Reading a nanobody interface on a Kushneria DUF3253 protein

The surface this nanobody covers is mostly helical, bordered by loops, and mixes small and hydrophobic side chains with charged ones. It belongs to a DUF3253 domain-containing protein from Kushneria. Every structure and outcome here is computed, and none is measured.

Target sequence: MSDVSEHAIADTLMALAHRRGRDKSFCPSEAARTLFDESHWREHMADVRQVAADLARQGRLDMLSRGSLLSPDVAHSGPIRLRLC

Starting nanobody: QVKLQQSGGGLVQPGGSLRLSCAASESISSFYAMGWYRQAPGNQRELVATILSSGTTLYADSVKGRFTISRDNAKNTVYLQMNNLEPGDTAVYYCNLIELGPEGRNDSYWGQGTQVTVSS

Here is the predicted structure of the unmutated complex.
């Protein structure tokens, strides 16, 4: 897989995180909607979630479920939110 | 509000080149994503190329190595250089600028569209 897509996703996640600030969370799908067209963004969500987990491992983002912090190393299903650390 | 004026395009033979331009009425330095989409008859609009405010670029697989996106902030213009054009590149090309919102509401601005036709 090309690292170009991963870099673009990471840039976008961090841009959203900084735009929202530390006090607000956002949905990872916002990054996909920004980078990809409206009919095809869903097929990129696995990549987006993987990059988000990588950023969380680096200590750059918090991953949240229902307000509770998630470990980036534990598989989880269902909606997550992201927040700038 | 923000107005985008596209130029370039036209009819070209396979193997030829074109450069598309998209001039914004305001500074493009305030936008996060600046890109080009295309739509052929009977198809959905698809991403062709995007350049992010960081300088990071993203290309559709079908155009990698042939198309180059760039920007000139002093001229408030985004460019798409299209080389080695193929009949499959025939489409209306749209530029798109995206401004990130503080509450997750992004503002998206579209140019008027420019026809590119690649025919022998």
């Amino acid at each position: 897989m090309s690292d170009v897509s991963e870099h673009a996703i990471a840039d976008t996640l961090m841009a959203l995180a900084h735009r929202r600030g530390r006090d607000k969370s956002f949905c990872p799908s916002e990054a996909a909607r920004t980078l990809f067209d409206e009919s095809h963004w869903r097929e990129h969500m696995a990549d987006v979630r993987q990059v988000a987990a990588d950023l969380a491992r680096q200590g750059r983002l918090d991953m949240l479920s229902r307000g509770s912090l998630l470990s980036p190393d534990v598989a989880h299903s269902g909606p997550i939110r992201l927040r700038l650390c | 509000q923000v107005k985008l004026q596209q130029s370039g395009g036209g009819l070209v033979q396979p193997g030829g080149s074109l450069r598309l331009s998209c001039a914004a009425s305001e500074s493009i330095s305030s936008f996060y994503a600046m890109g080009w989409y295309r739509q052929a008859p009977g198809n959905q609009r698809e991403l062709v190329a995007t350049i992010l405010s960081s300088g990071t670029t993203l290309y559709a697989d079908s155009v990698k190595g042939r198309f180059t996106i760039s920007r000139d902030n002093a001229k408030n213009t985004v460019y798409l250089q299209m080389n080695n054009l193929e009949p499959g590149d025939t489409a209306v090309y749209y530029c798109n600028l995206i401004e990130l919102g503080p509450e997750g509401r992004n503002d998206s601005y579209w140019g008027q569209g420019t026809q590119v036709t690649v025919s022998s």

Numbering runs sequentially along each chain, not by an antibody scheme. Substitutions are always in the binder, and each mutant is made from and compared with the current lead, initially the starting nanobody.

What does L58N, in CDR2, do to the complex?

Prediction: The mutant is far less likely to bind, by the model. Binder Leu58 packs against target Ser5 and Phe36, whereas with asparagine no reliable arrangement emerges. A polar amide is probably a poor partner for that aromatic ring.

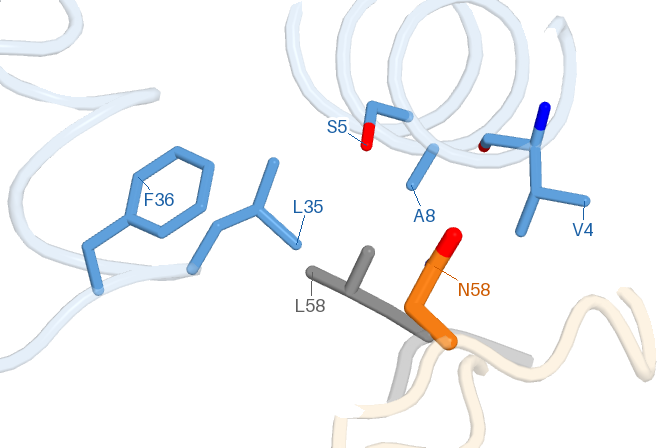
L58N laid onto the lead's pose near target Ser5 and Phe36, with the old side chain gray, the new one orange and target residues blue. Dashes in these pictures mark polar contacts in a single prediction; the text follows the consensus of the predictions, so the two can differ.

How does Y32F, which removes a hydroxyl from CDR1, fare?

Prediction: The modelled interface holds about level. Binder Tyr32 hydrogen-bonds to the target's Thr12 and to the backbone of Asp11 and Thr12. Phenylalanine loses those bonds but still packs on target Thr12, Ala15 and Thr34, while the backbone of binder Gly104 gains a bond to target Glu30. The ring seems to matter more than the hydroxyl. The lead stays unchanged.

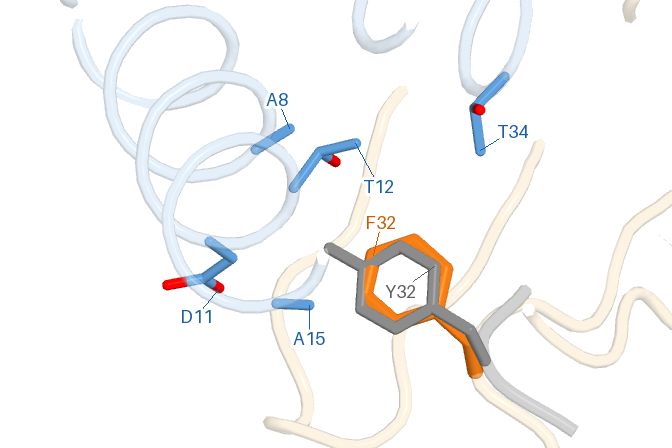
Y32F beside target Asp11, Thr12, Ala15 and Thr34.

What if L58G takes a CDR2 side chain away altogether?

Prediction: It is expected to hurt badly, and the model finds no convincing complex. Glycine has nothing to lay against target Ser5 and Phe36, and it may also loosen the backbone.

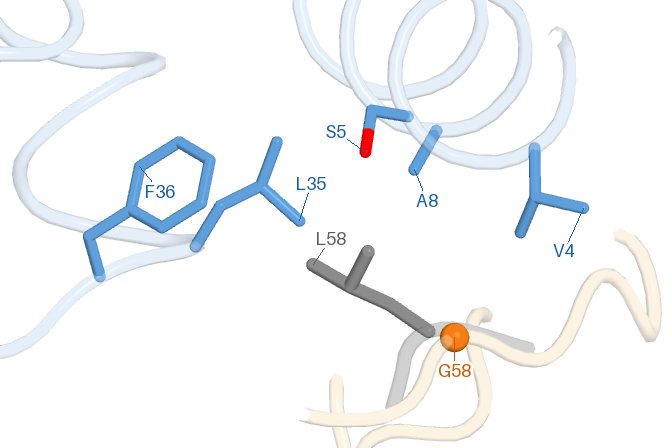
L58G overlaid on the lead's pose, near target Ser5 and Phe36.

And what of an aromatic ring there, L58F?

Prediction: The mutant is about as likely to bind, by the model, and is not kept. Phenylalanine retains the packing on target Phe36, though not on Ser5. Binder Tyr32 and Leu52 gain contacts with target Asp11, while binder Leu100 leaves target Ala15. Another hydrophobe of fairly similar size can apparently stand in.

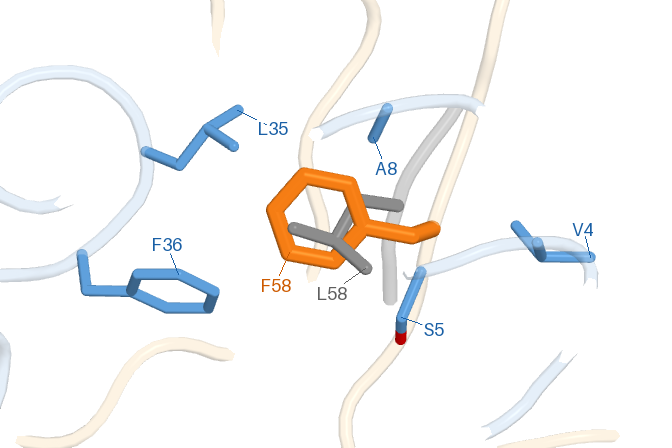
L58F with target Val4, Ser5, Ala8, Leu35 and Phe36.

Turning to CDR3, what follows from N106D?

Prediction: The modelled interface deteriorates sharply. Binder Asn106 hydrogen-bonds to target Thr34, and the aspartate mutant has no dependable pose. Aspartate has nearly the same shape, so the added charge or the lost hydrogen-bond donor may be responsible.

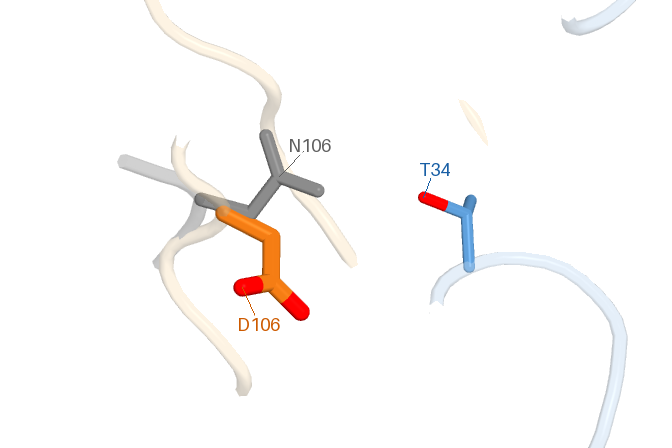
N106D placed on the lead's pose beside target Thr34.

How does a hydrophobic side chain, N106L, do in that place?

Prediction: It is predicted to destabilize the complex severely, leaving the binder's placement uncertain. Leucine's side chain cannot hydrogen-bond to target Thr34. Together with the aspartate result, this suggests a need for a neutral polar group.

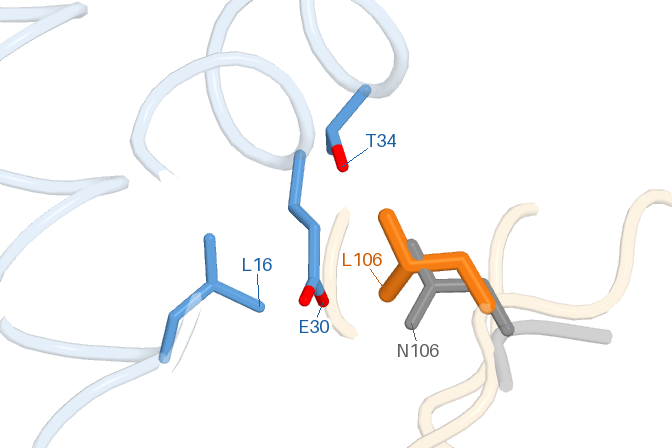
N106L overlaid on the lead's pose with target Leu16, Glu30 and Thr34.

Back in CDR2, what does the larger ring of L58W bring?

Prediction: Binding becomes much less likely, by the model. No trustworthy pose replaces the one in which leucine meets target Ser5 and Phe36. Since phenylalanine is tolerated, tryptophan may simply exceed the available space.

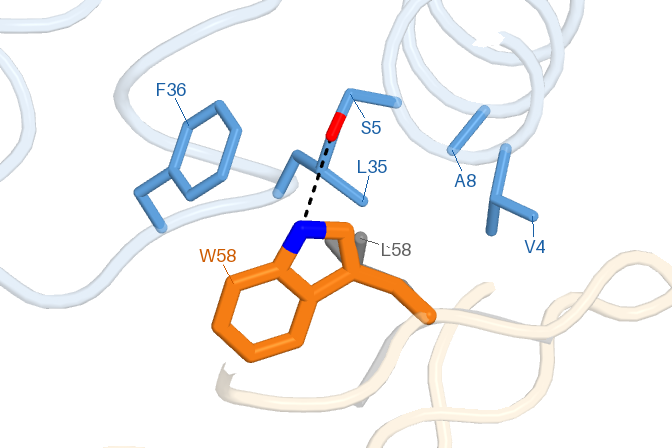
L58W with target Val4, Ser5, Ala8, Leu35 and Phe36.

What about a lone methyl group, L58A?

Prediction: This is expected to hurt greatly, and the complex is again poorly defined. Alanine is nonpolar but probably too short to reach target Phe36. The series points to a hydrophobe of intermediate size at binder position 58.

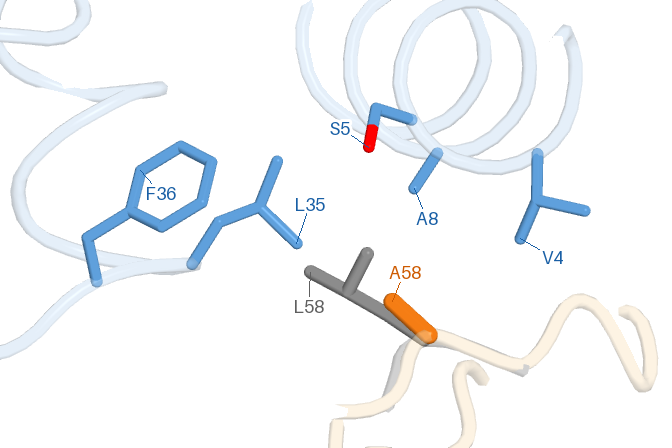
L58A laid onto the lead's pose near target Ser5 and Phe36.

What happens with L100G, in CDR3?

Prediction: The modelled interface deteriorates drastically, with no credible docking. Binder Leu100 packs on target Ala15 and Leu16, and its backbone hydrogen-bonds to target Arg19. Glycine could in principle keep that bond, so lost hydrophobic packing or a floppier loop is the likelier cause.

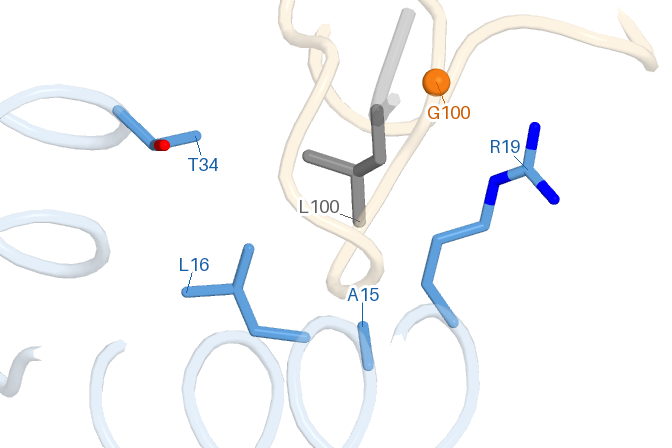
L100G superposed on the lead's pose with target Ala15, Leu16, Arg19 and Thr34.

Further along CDR3, what is the effect of G104D?

Prediction: It is predicted to stabilize the complex, and this mutant becomes the current lead. Binder Gly104 only grazes target Arg20 and Glu30. Aspartate forms salt bridges with target Arg20 and Arg81, which apparently outweigh the nearby negative charge of Glu30. Elsewhere, binder Tyr32 and Leu52 gain contacts with target Asp11, and binder Asn106 trades its bond to target Thr34 for one to Arg20.

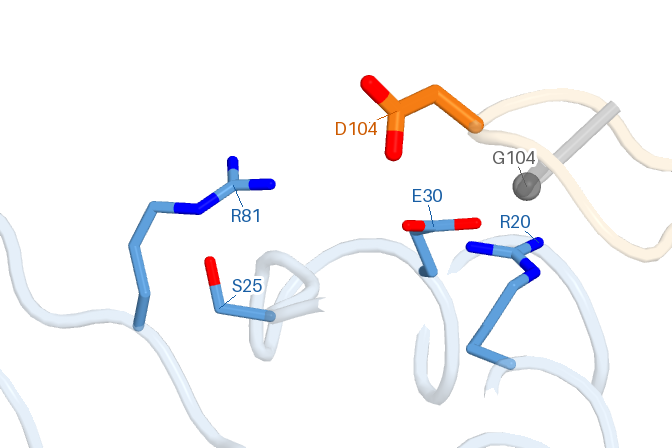
G104D among target Arg20, Ser25, Glu30 and Arg81.

With Asp104 in place, how does N106Q fare?

Prediction: The mutant is far less likely to bind, by the model, which cannot settle on a pose. Glutamine keeps the amide that binder Asn106 offers to target Arg20, but carries it one carbon further out. Reach therefore seems to matter here along with chemistry.

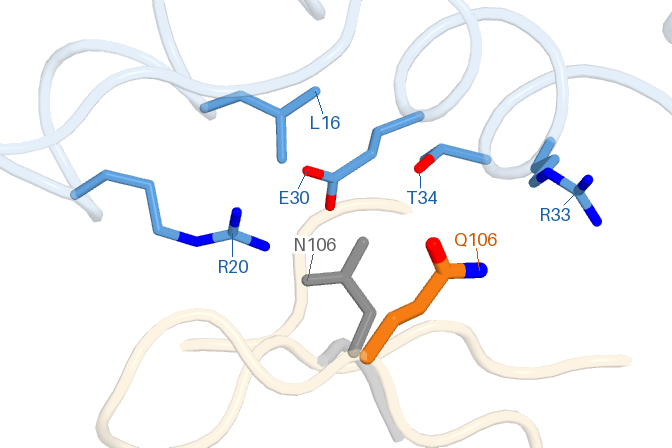
N106Q laid onto the lead's pose near target Arg20, Glu30 and Thr34.

What does another aspartate in CDR3, P102D, do?

Prediction: It is expected to hurt substantially. Binder Pro102 packs on target Arg19, and its backbone bonds to target Lys24. Aspartate merely brushes Arg19 and Arg20, with no salt bridge. Binder Glu103 loses its backbone bond to target Arg20, although binder Asn106 regains target Thr34. Proline probably shapes the loop, and an acid near arginines need not pair with them.

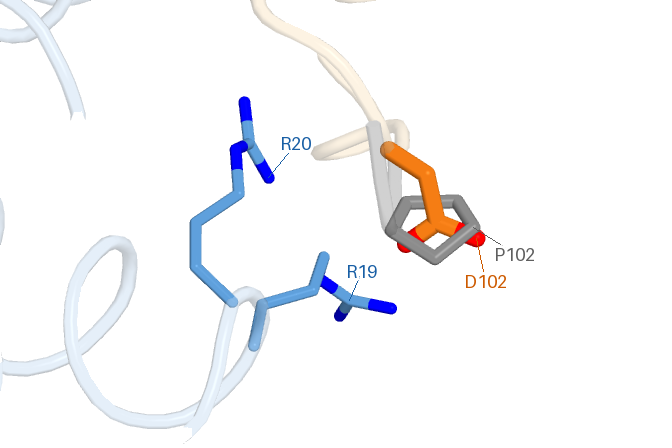
P102D beside target Arg19 and Arg20.

One residue earlier, what comes of G101S?

Prediction: A large destabilization of the complex is predicted. The backbone of binder Gly101 hydrogen-bonds to target Arg20, while the serine mutant yields no secure pose. The contacts alone do not explain this, but the loop may need a bend or a close approach that only glycine allows.

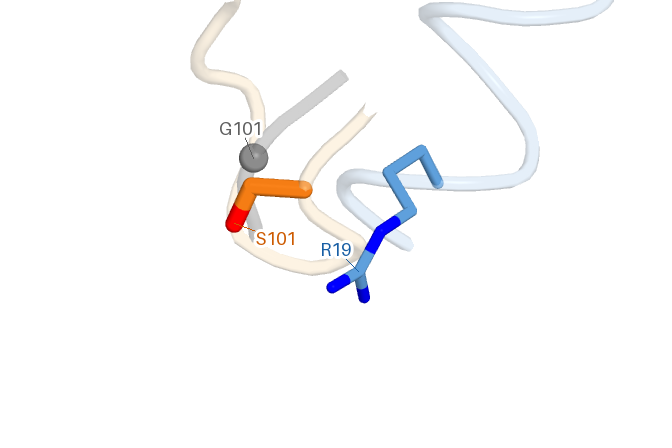
G101S overlaid on the lead's pose next to target Arg19.

How does the interface respond to L52Q, in CDR2?

Prediction: The modelled interface deteriorates greatly. Binder Leu52 packs on target Ala8, Asp11 and Leu35, whereas glutamine lies against target Gln50, outside that patch. Binder Tyr32 loses contacts with target Asp11, and binder Thr56 loses a bond to target His7. A polar amide seems unable to hold this largely nonpolar spot.

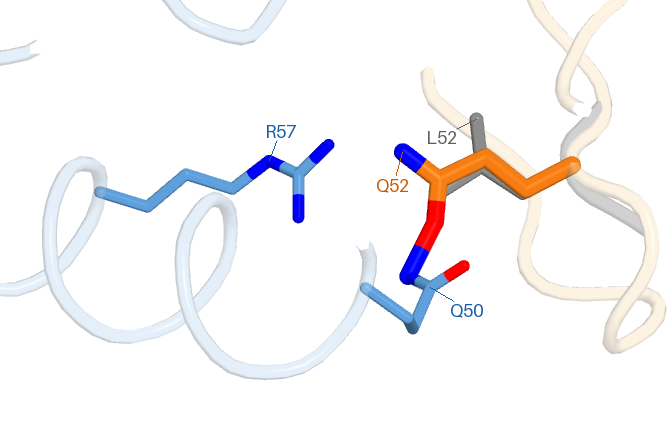
L52Q near target Gln50 and Arg57, with the old binder laid onto the new pose.

And if the same position turns aromatic, with L52F?

Prediction: The mutant is much less likely to bind, by the model, and cannot be placed reliably. Phenylalanine is hydrophobic, but its rigid ring may not fit where leucine sits among target Ala8, Asp11 and Leu35.

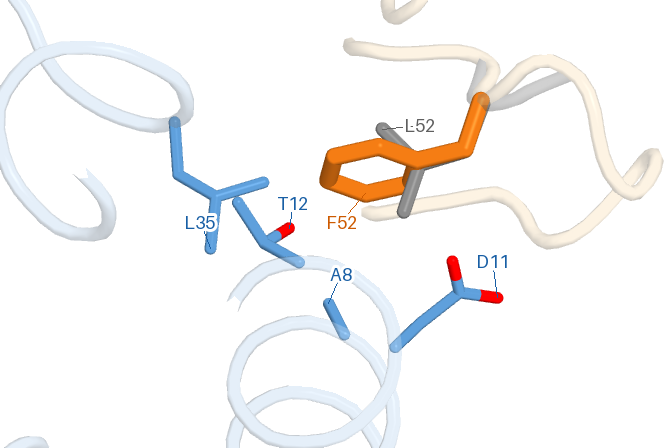
L52F placed on the lead's pose with target Ala8, Asp11, Thr12 and Leu35.

What does Y32F do in the lead that carries Asp104?

Prediction: The modelled interface improves, and the double mutant G104D/Y32F becomes the current lead. The pose shifts. Binder Tyr32 hydrogen-bonds to and packs on target Asp11 and Thr12; phenylalanine leaves both, keeps Ala15 and Thr34, and adds Leu16 and Arg19. Binder Leu52 moves from target Ala8, Asp11 and Leu35 to Thr12 and Ala15.

The backbone of binder Ser30 now bonds to target Arg19, binder Tyr37 bonds to the backbone of target Thr34, and binder Gln44 packs on target His40. Losing the hydroxyl may free the ring to move along the helix. The same substitution was neutral earlier, so its value appears to depend on Asp104.

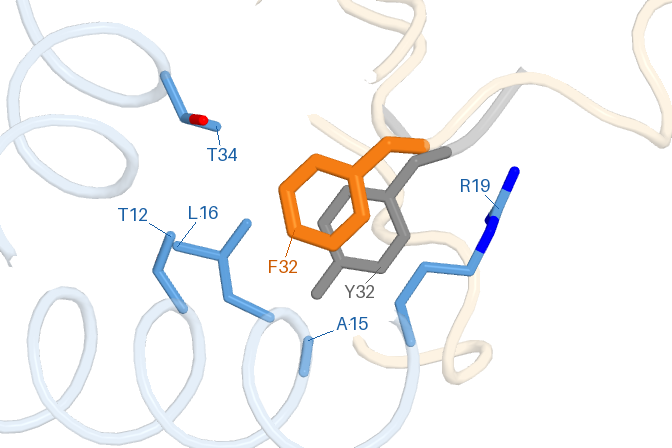
Y32F with target Thr12, Ala15, Leu16, Arg19 and Thr34, the old binder laid onto the new pose.

What does L52I, a swap for leucine's isomer, do in this setting?

Prediction: It is expected to hurt considerably. Isoleucine packs on target Asp11 and Thr12 in place of Thr12 and Ala15. Binder Thr50 and Thr56 gain packing on target Leu35 and Ala8 respectively, and binder Gln44 exchanges packing on target His40 for a hydrogen bond. However, binder Tyr37 loses its bond to target Thr34, and binder Arg45 its packing on target Asp37. Branching closer to the backbone may disturb the fit, so shape seems to count as well as hydrophobicity.

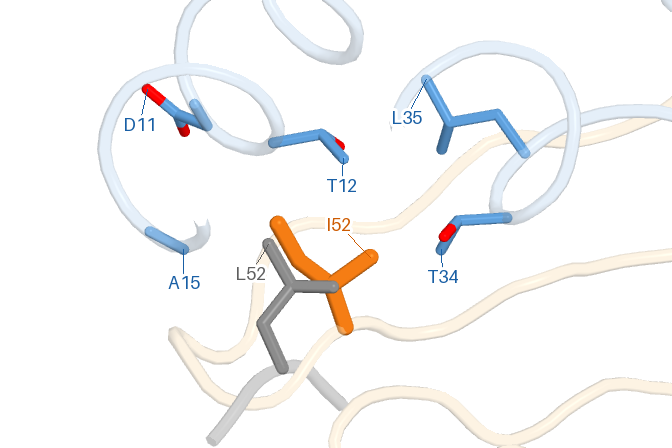
L52I beside target Asp11, Thr12, Ala15, Thr34 and Leu35.

The best design overall is G104D/Y32F, far more likely to bind than the starting nanobody, by the model, and with a confidently predicted interface.

Final sequence: QVKLQQSGGGLVQPGGSLRLSCAASESISSFFAMGWYRQAPGNQRELVATILSSGTTLYADSVKGRFTISRDNAKNTVYLQMNNLEPGDTAVYYCNLIELGPEDRNDSYWGQGTQVTVSS

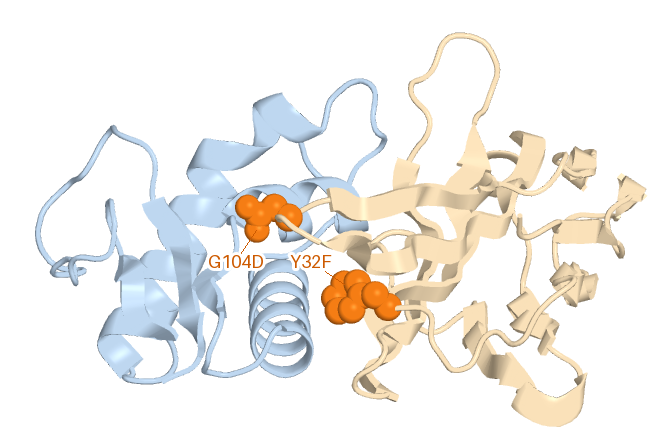
The final complex, with the target pale blue, the binder pale orange and the side chains at positions 32 and 104 as orange spheres.

So what does this target want from a binder? The predictions favor hydrophobic side chains along its helix from Ala8 to Arg20. In the final pose, binder Phe32 covers target Ala15, Leu16, Arg19 and Thr34, binder Leu52 meets Thr12 and Ala15, and binder Leu100 meets Leu16, Arg19 and Arg20. Binder Leu58 now lies on target Ala8 and Asp11, though its preference for a medium-sized hydrophobe was tested only before the shift. Framework contacts around target Asp3 and Asp37 extend the interface, but were not varied.

In CDR3, the predictions favor an acid at 104, which ends up paired with target Arg81, and asparagine at 106, which ends up bonded to target Arg33. They also favor keeping binder Gly101 and Pro102. They disfavor small, polar or very bulky residues at 58, any tested replacement of Leu52 or Asn106, removal of the Leu100 side chain, and aspartate at 102, even with target arginines close by.